Recognition of a LAGLIDADG domain-containing protein by a minibinder

The target is a homing endonuclease LAGLIDADG domain-containing protein from the Patescibacteria group, possibly just one domain of it.

Target sequence: MLNKKLQQQIVQAKDIDQKARFDCKPGKLTMKNYTVYLVDLVNNDLIKRVIKQHGYPTQKMIGKKGMQAFWLLVQHQDNDINLQKQCLKRCDFEPKNVAFLTDRILLAENKKQKFGTQYMIKNNKLVIRPVVDVKNLNKRRIECDLNTVEEQTKIINKNYAKKLKK

Starting 79-residue minibinder: MREEIERLIEELRRTGDPEIREMVEIAREVVDNPAYEGSEKYILVFLYIIKEHGGRFSPRARREFRRAMEEFRRERRKR

In silico complex, binder last:
């Protein structure tokens, strides 16, 4: 049964997360970045309270929209890897989102990525951070409903070039 | 606690600094959202840091902000 009140709370939290991160420039530390710290902190508490009160959210519980929002909140919890791992294990995230969160956790643990979803800036271009078994990377990506790493790298760099012109 | 938050929000809105207004607006959205139960302590600390440093985040302000956020994280991990 869809819990509309919970869905709305999670979507509203996602909207606040996005507002705080809007127009943040990569690599710049400003007062806006400290607002992101605040929002991440209160969202950490929200996520834990939701889990305590309702159990780990599912698409049945909060819908696809709510679950996409919940995934994003968890994805941004870089300082709480254990929470990220539990949500990865217990929530029914879409395969694409599982791939993204898996890579965030691996990188936080100083390990190579599995799916090549996370990038770094090198020579004013976005390049994937280190990945295991590069030979089979695209097979793993396609199994999680991702495009090839070559296609995605083109897309993300096209968008990055536009962001630099602003 | 809520009364002081309201006073700080009104005071900081009047500064005319667009960046401070944006931060205050986000703080308002957090404290008014029932989903963020128990956020008032953190919002109060956040607003006081903004007020004390006048929108200029000196090295001292950055250290104070970071320390306050880390204390918050430690308190939550103990729950």
């Amino acid at each position: 049964m869809l819990n509309k009140k919970l869905q709305q709370q999670i979507v509203q939290a996602k909207d606040i997360d996005q507002k705080a991160r809007f127009d943040c420039k990569p690599g710049k530390l400003t007062m806006k970045n400290y607002t992101v710290y605040l929002v991440d902190l209160v969202n950490n508490d929200l996520i834990k309270r939701v889990i305590k009160q309702h159990g780990y959210p599912t698409q049945k519980m909060i819908g696809k929209k709510g679950m996409q929002a919940f995934w994003l909140l968890v994805q941004h919890q870089d300082n709480d890897i254990n929470l990220q791992k539990q949500c990865l294990k217990r929530c029914d995230f879409e395969p694409k989102n599982v791939a993204f969160l898996t890579d965030r956790i691996l990188l936080a643990e100083n390990k190579k990525q599995k799916f090549g979803t996370q990038y770094m800036i090198k020579n004013n271009k976005l390049v994937i951070r280190p990945v295991v078994d590069v030979k089979n990377l695209n097979k793993r990506r396609i199994e999680c409903d991702l495009n090839t790493v070559e296609e995605q790298t083109k897309i993300i760099n096209k968008n990055y070039a536009k962001k630099l012109k602003k | 606690m809520r009364e002081e938050i309201e006073r700080l929000i009104e005071e900081l809105r009047r500064t005319g600094d667009p960046e401070i207004r944006e931060m205050v607006e986000i703080a308002r959205e957090v404290v008014d959202n029932p989903a963020y139960e128990g956020s008032e302590k953190y919002i109060l600390v956040f607003l006081y840091i903004i007020k004390e440093h006048g929108g200029r985040f000196s090295p001292r302000a950055r250290r104070e902000f970071r320390r306050a956020m880390e204390e918050f994280r430690r308190e939550r991990r103990k729950r």

The site is mostly helical. Target I16, M31, Y34, L38, L41 and V42 offer a largely nonpolar surface, accompanied by charged K19, K32, D45 and R49. All structures and binding changes here are computed predictions, not measurements. Each round mutates the parent sequence, the best binder so far, and mutations carry forward only where stated.

1. When E19->M/Y36->H is modeled, the complex is destabilized. Binder Y36 lies against target A13, I16, V42 and L46 and hydrogen-bonds to N43, whereas histidine meets target K28 in a different pose. Binder position 19 gives up only glancing contacts, so losing the tyrosine is the likelier cause.

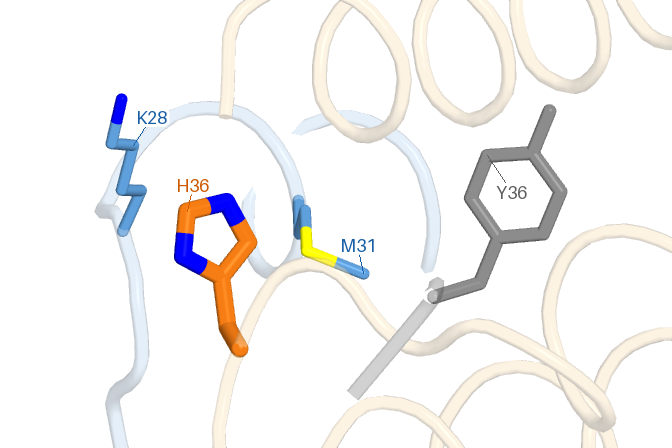
Y36->H with target K28 and M31, the old binder overlaid on the new pose (old side chain gray, new orange, target residues blue). In every panel, a dashed line is a polar contact in that particular model; a bond that most other predictions lack is treated as absent in the text.

2. Upon N33->Y/Y36->N, the complex is predicted to form far less readily. Neither new residue holds a contact, the binder shifts, and its A35 loses a backbone hydrogen bond to target R49. Asparagine is probably too small and polar to cover the patch beneath binder Y36.

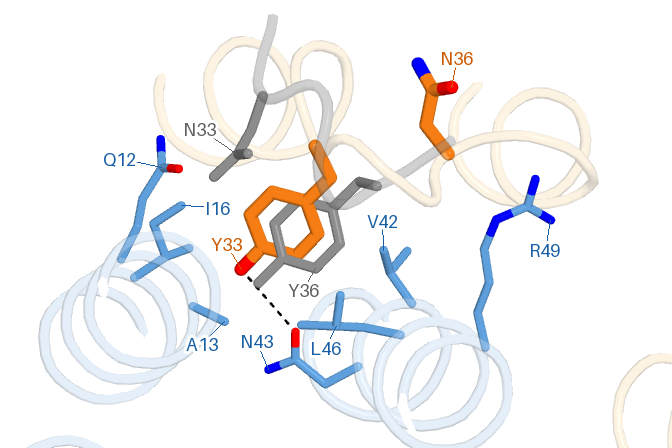
Y36->N and N33->Y with target Q12, I16, V42, N43 and R49.

3. With I50->M/R56->L/F65->S, computed binding comes out far weaker than for the parent sequence. Binder M50 reaches target M31 and Y34, but L56 holds nothing and S65 abandons target Y34 and Y37. The pose shifts and binder F57 also disengages, suggesting that methionine cannot make up for the lost aromatic packing.

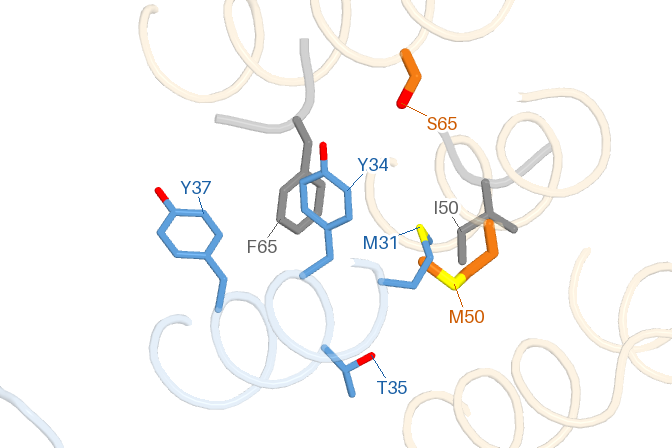
I50->M and F65->S with target M31, Y34, T35 and Y37.

4. M23->E/E29->L yields a better predicted binder and becomes the parent sequence. Binder E23 keeps methionine's contact with target M31, adds T35 and forms a salt bridge with K32. Binder L29 gives up a salt bridge with target K19 but still rests on it and I16, plausibly because leucine suits their hydrocarbon portions. Either mutation may supply the gain.

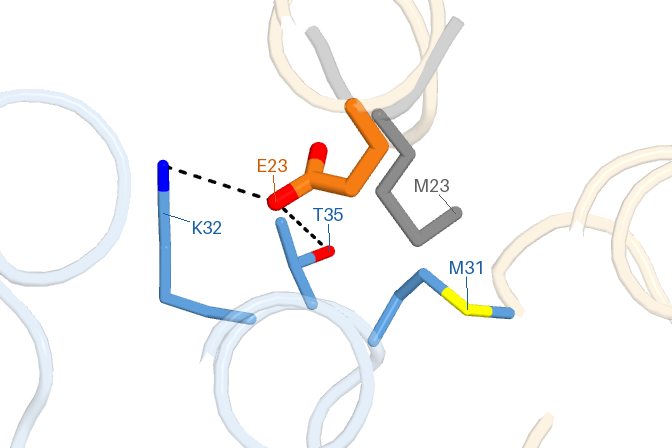
M23->E with target M31, K32 and T35.

5. When E23->V/Y36->E/F46->M is modeled, the complex is greatly destabilized. The binder docks differently, with V23 and E36 detached and M46 retaining target T35 and L38 but not M31. Removing a salt bridge while offering a charge to tyrosine's nonpolar patch probably compounds the damage.

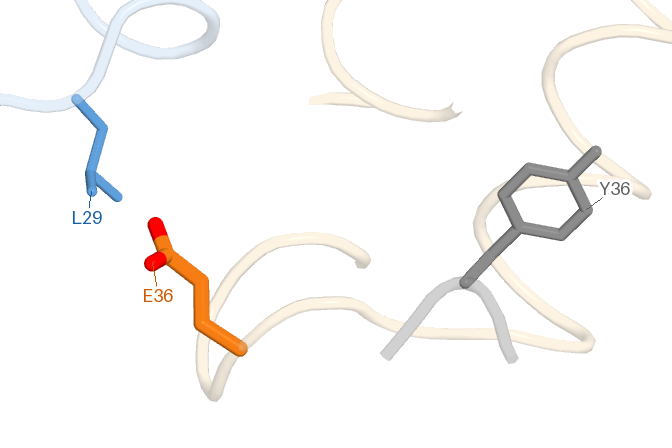
Y36->E with target L29, the old binder overlaid on the new pose.

6. Upon E22->A/F65->Y/R79->Y, the complex is expected to form about as readily, and the parent sequence stays. Alanine drops a salt bridge with target K32, while binder Y65 hydrogen-bonds to the backbone of target Y34 and touches Y37. Binder position 79 remains unengaged. The loss and gain may cancel.

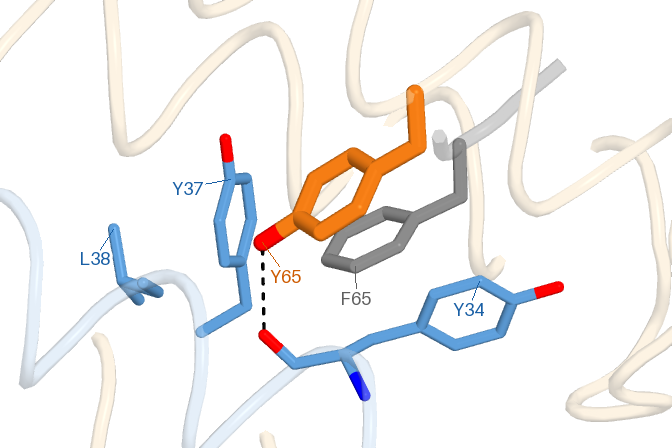
F65->Y with target Y34, Y37 and L38.

7. With L29->V/R77->K, predicted binding is far weaker. Leucine's contacts with target I16 and K19 give way to valine's with Q12 in another pose. Binder position 77 has no lasting contact in either form, which implicates valine, a shorter, beta-branched residue less suited to a helix.

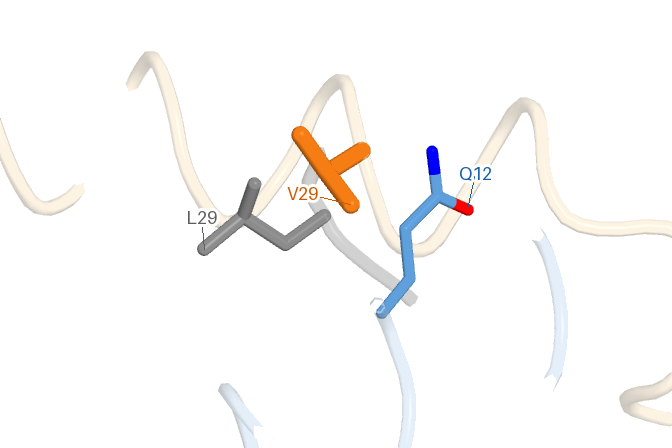
L29->V with target Q12, the old binder overlaid on the new pose.

8. E23->Y/Y36->L/G54->V yields a much worse predicted binder. No reliable pose emerges, so the new contacts are unknown. The mutations remove the groups that bond to target K32 and N43, and replacing glycine may also strain a binder loop.

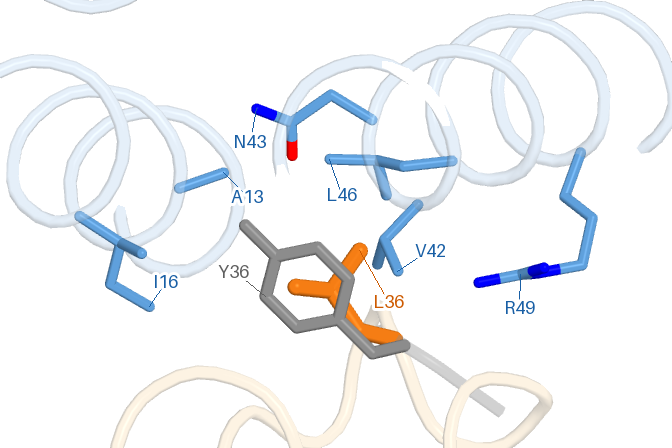
Y36->L with target A13, I16, V42, N43 and L46.

9. When E22->Q/N33->I/G54->Q is modeled, the complex is greatly destabilized. In the parent sequence, E22 pairs with target K32 and N33 hydrogen-bonds to target Q12. Glutamine lacks the charge and isoleucine the polar group, but the variant's placement is too uncertain for contacts to explain the result.

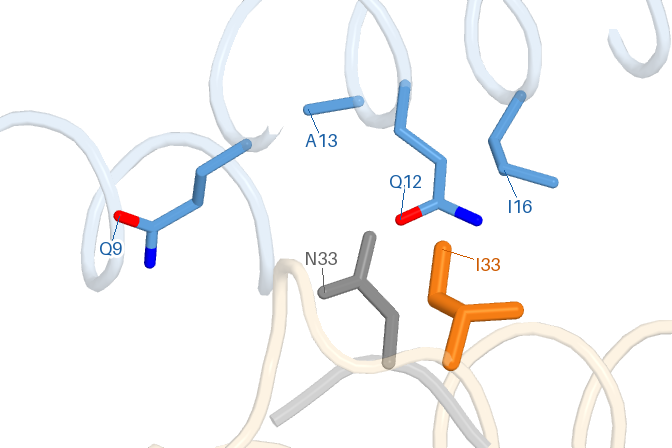
N33->I with target Q9, Q12, A13 and I16.

10. Upon V30->M/S39->V/I43->A, the complex is predicted to form more readily, and all three mutations are kept. Binder position 30 moves from target I16 to L38, which binder position 43 releases on shrinking to alanine. Binder V39 gives target V42 a less polar partner than serine. The three may work as a joint repacking.

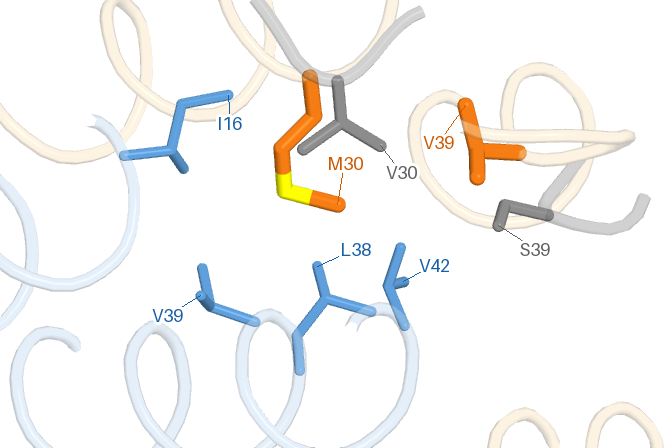
V30->M and S39->V with target I16, L38, V39 and V42.

11. With R13->E/E23->R/I26->T, computed binding comes out far weaker. Binder R23 only grazes target T35, perhaps repelled by target K32, glutamate's former partner. Binder T26 keeps target T35 but loses K19 and A20, which the larger isoleucine covers. Binder position 13 stays out of the interface.

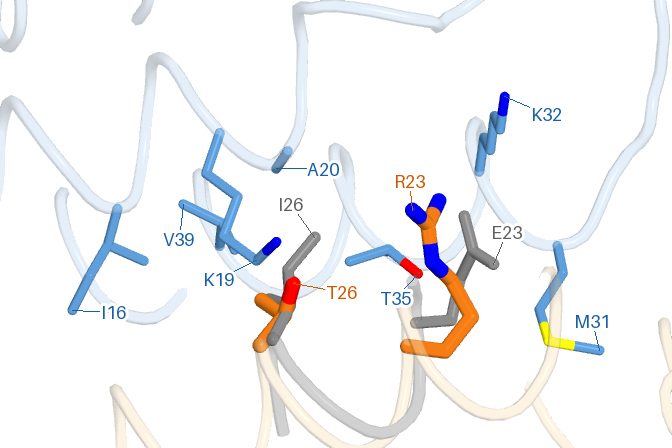
I26->T and E23->R with target K19, A20, M31, K32 and T35.

12. E23->M/R66->F/R79->F yields a worse predicted binder. Methionine still touches target M31 and K32, without the salt bridge. Binder F66 trades a hydrogen bond to target Y34 for packing against Y34 and Y37, and F79 merely brushes target K52. Nonpolar contact apparently does not repay the lost polar bonds.

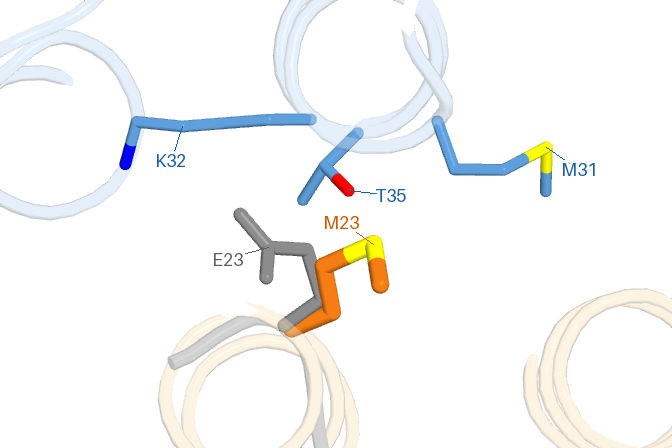
E23->M with target M31, K32 and T35.

13. When E22->R/A27->L/Y42->L is modeled, the complex is stabilized, giving a new parent sequence. Binder E22, by now paired with target K19, becomes an arginine that hydrogen-bonds to the backbone of target K19, A20 and F22. Binder L27 reaches target L38, as alanine does not, while binder L42 makes only light contact. Together these gains seem to outweigh arginine's closeness to the like-charged target K32 and the loss of binder E23's salt bridge.

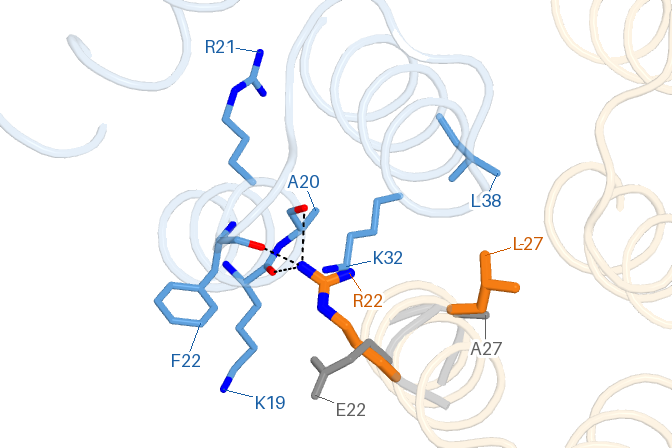
E22->R and A27->L with target K19, A20, F22, K32 and L38.

14. Upon E19->D/A35->L, the complex is expected to form less readily. Binder D19 stays peripheral, and L35 keeps alanine's contacts while adding target L46. Binder N33 loses target Q12 and I16, so bulk may disturb the loop, though the contacts give no clear explanation.

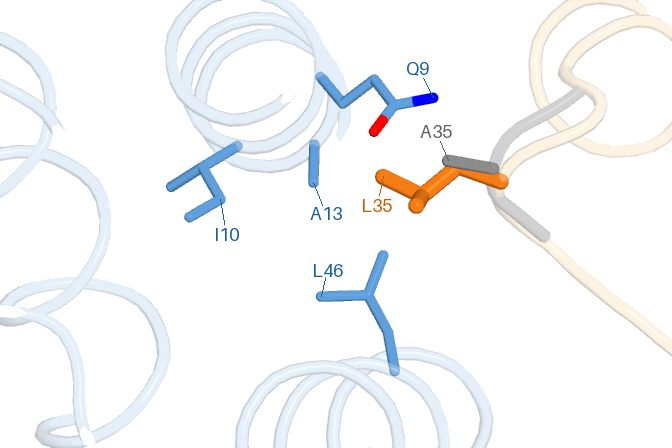
A35->L with target Q9, I10, A13 and L46.

15. With I26->L/L29->Y/L42->W, predicted binding is weaker than for the parent sequence. Binder L26 retains target A20 but loses K19 and T35, suggesting that isoleucine's shape matters. Binder Y29 adds target D15, W42 only skims target L38, and binder R22 loses its bond to target A20.

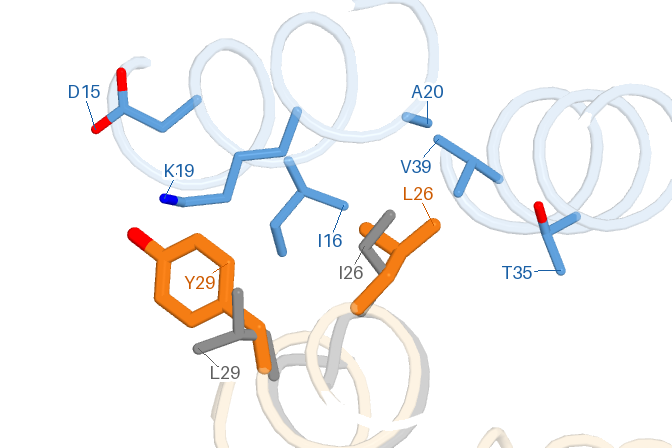
I26->L and L29->Y with target D15, I16, K19, A20 and T35.

16. L27->Y/Y36->F/F72->M yields a worse predicted binder. Binder F36 preserves the nonpolar contacts but has no hydroxyl for target N43, and M72 loses target V42 and D45. Binder Y27 gains a hydrogen bond to target T35, while binder R22 loses its hold on the target backbone. Any of these losses could be responsible.

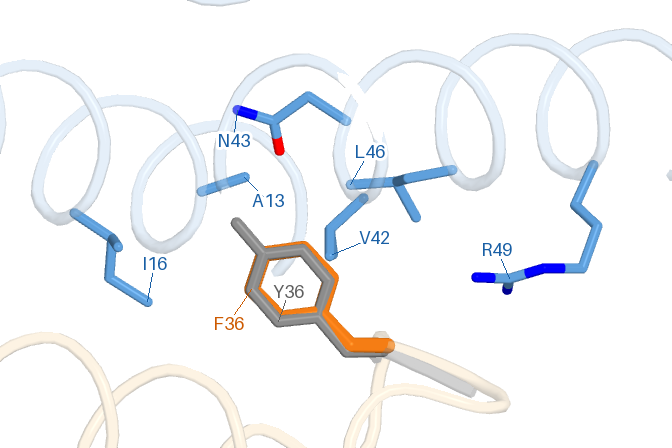
Y36->F with target A13, I16, V42, N43 and L46.

The best design comes from round 13 and carries E22->R/M23->E/A27->L/E29->L/V30->M/S39->V/Y42->L/I43->A. It is predicted to bind far better than the start, with a confidently modeled interface.

Final sequence: MREEIERLIEELRRTGDPEIRREVEILRLMVDNPAYEGVEKLALVFLYIIKEHGGRFSPRARREFRRAMEEFRRERRKR

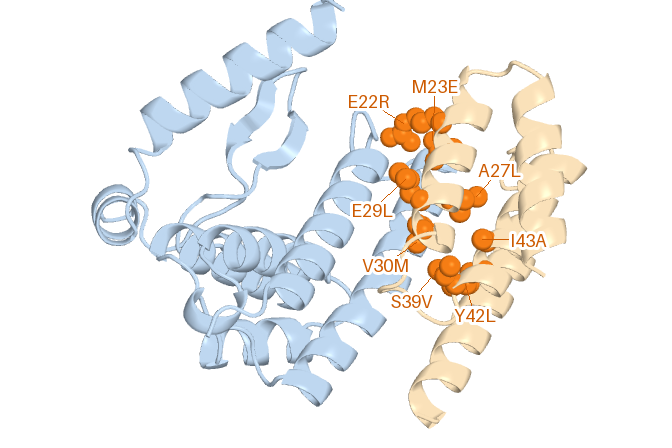
The final complex, with the target pale blue, the binder pale orange and side chains that differ from the start as orange spheres.

The predictions favor a nonpolar face on the binder's second helix: I26 against target K19, A20 and T35, L29 against target I16 and K19, and L27 and M30 against target L38. Beside it they favor polar residues with partners, R22 donating hydrogen bonds to the target backbone and E23 accepting one from target T35. In the following loop, Y36 supplies both a ring for the nonpolar patch and a hydroxyl for target N43. Binder F46, F57 and F65 surround target Y34, while binder V39 and F72 cover target V42.

Because the mutations come in groups, individual preferences remain inferences. The predictions disfavor every variant that replaces binder Y36, I26 or L29, as well as those with serine at 65 or arginine at 23. They also argue against adding hydrophobic bulk at the expense of existing polar bonds.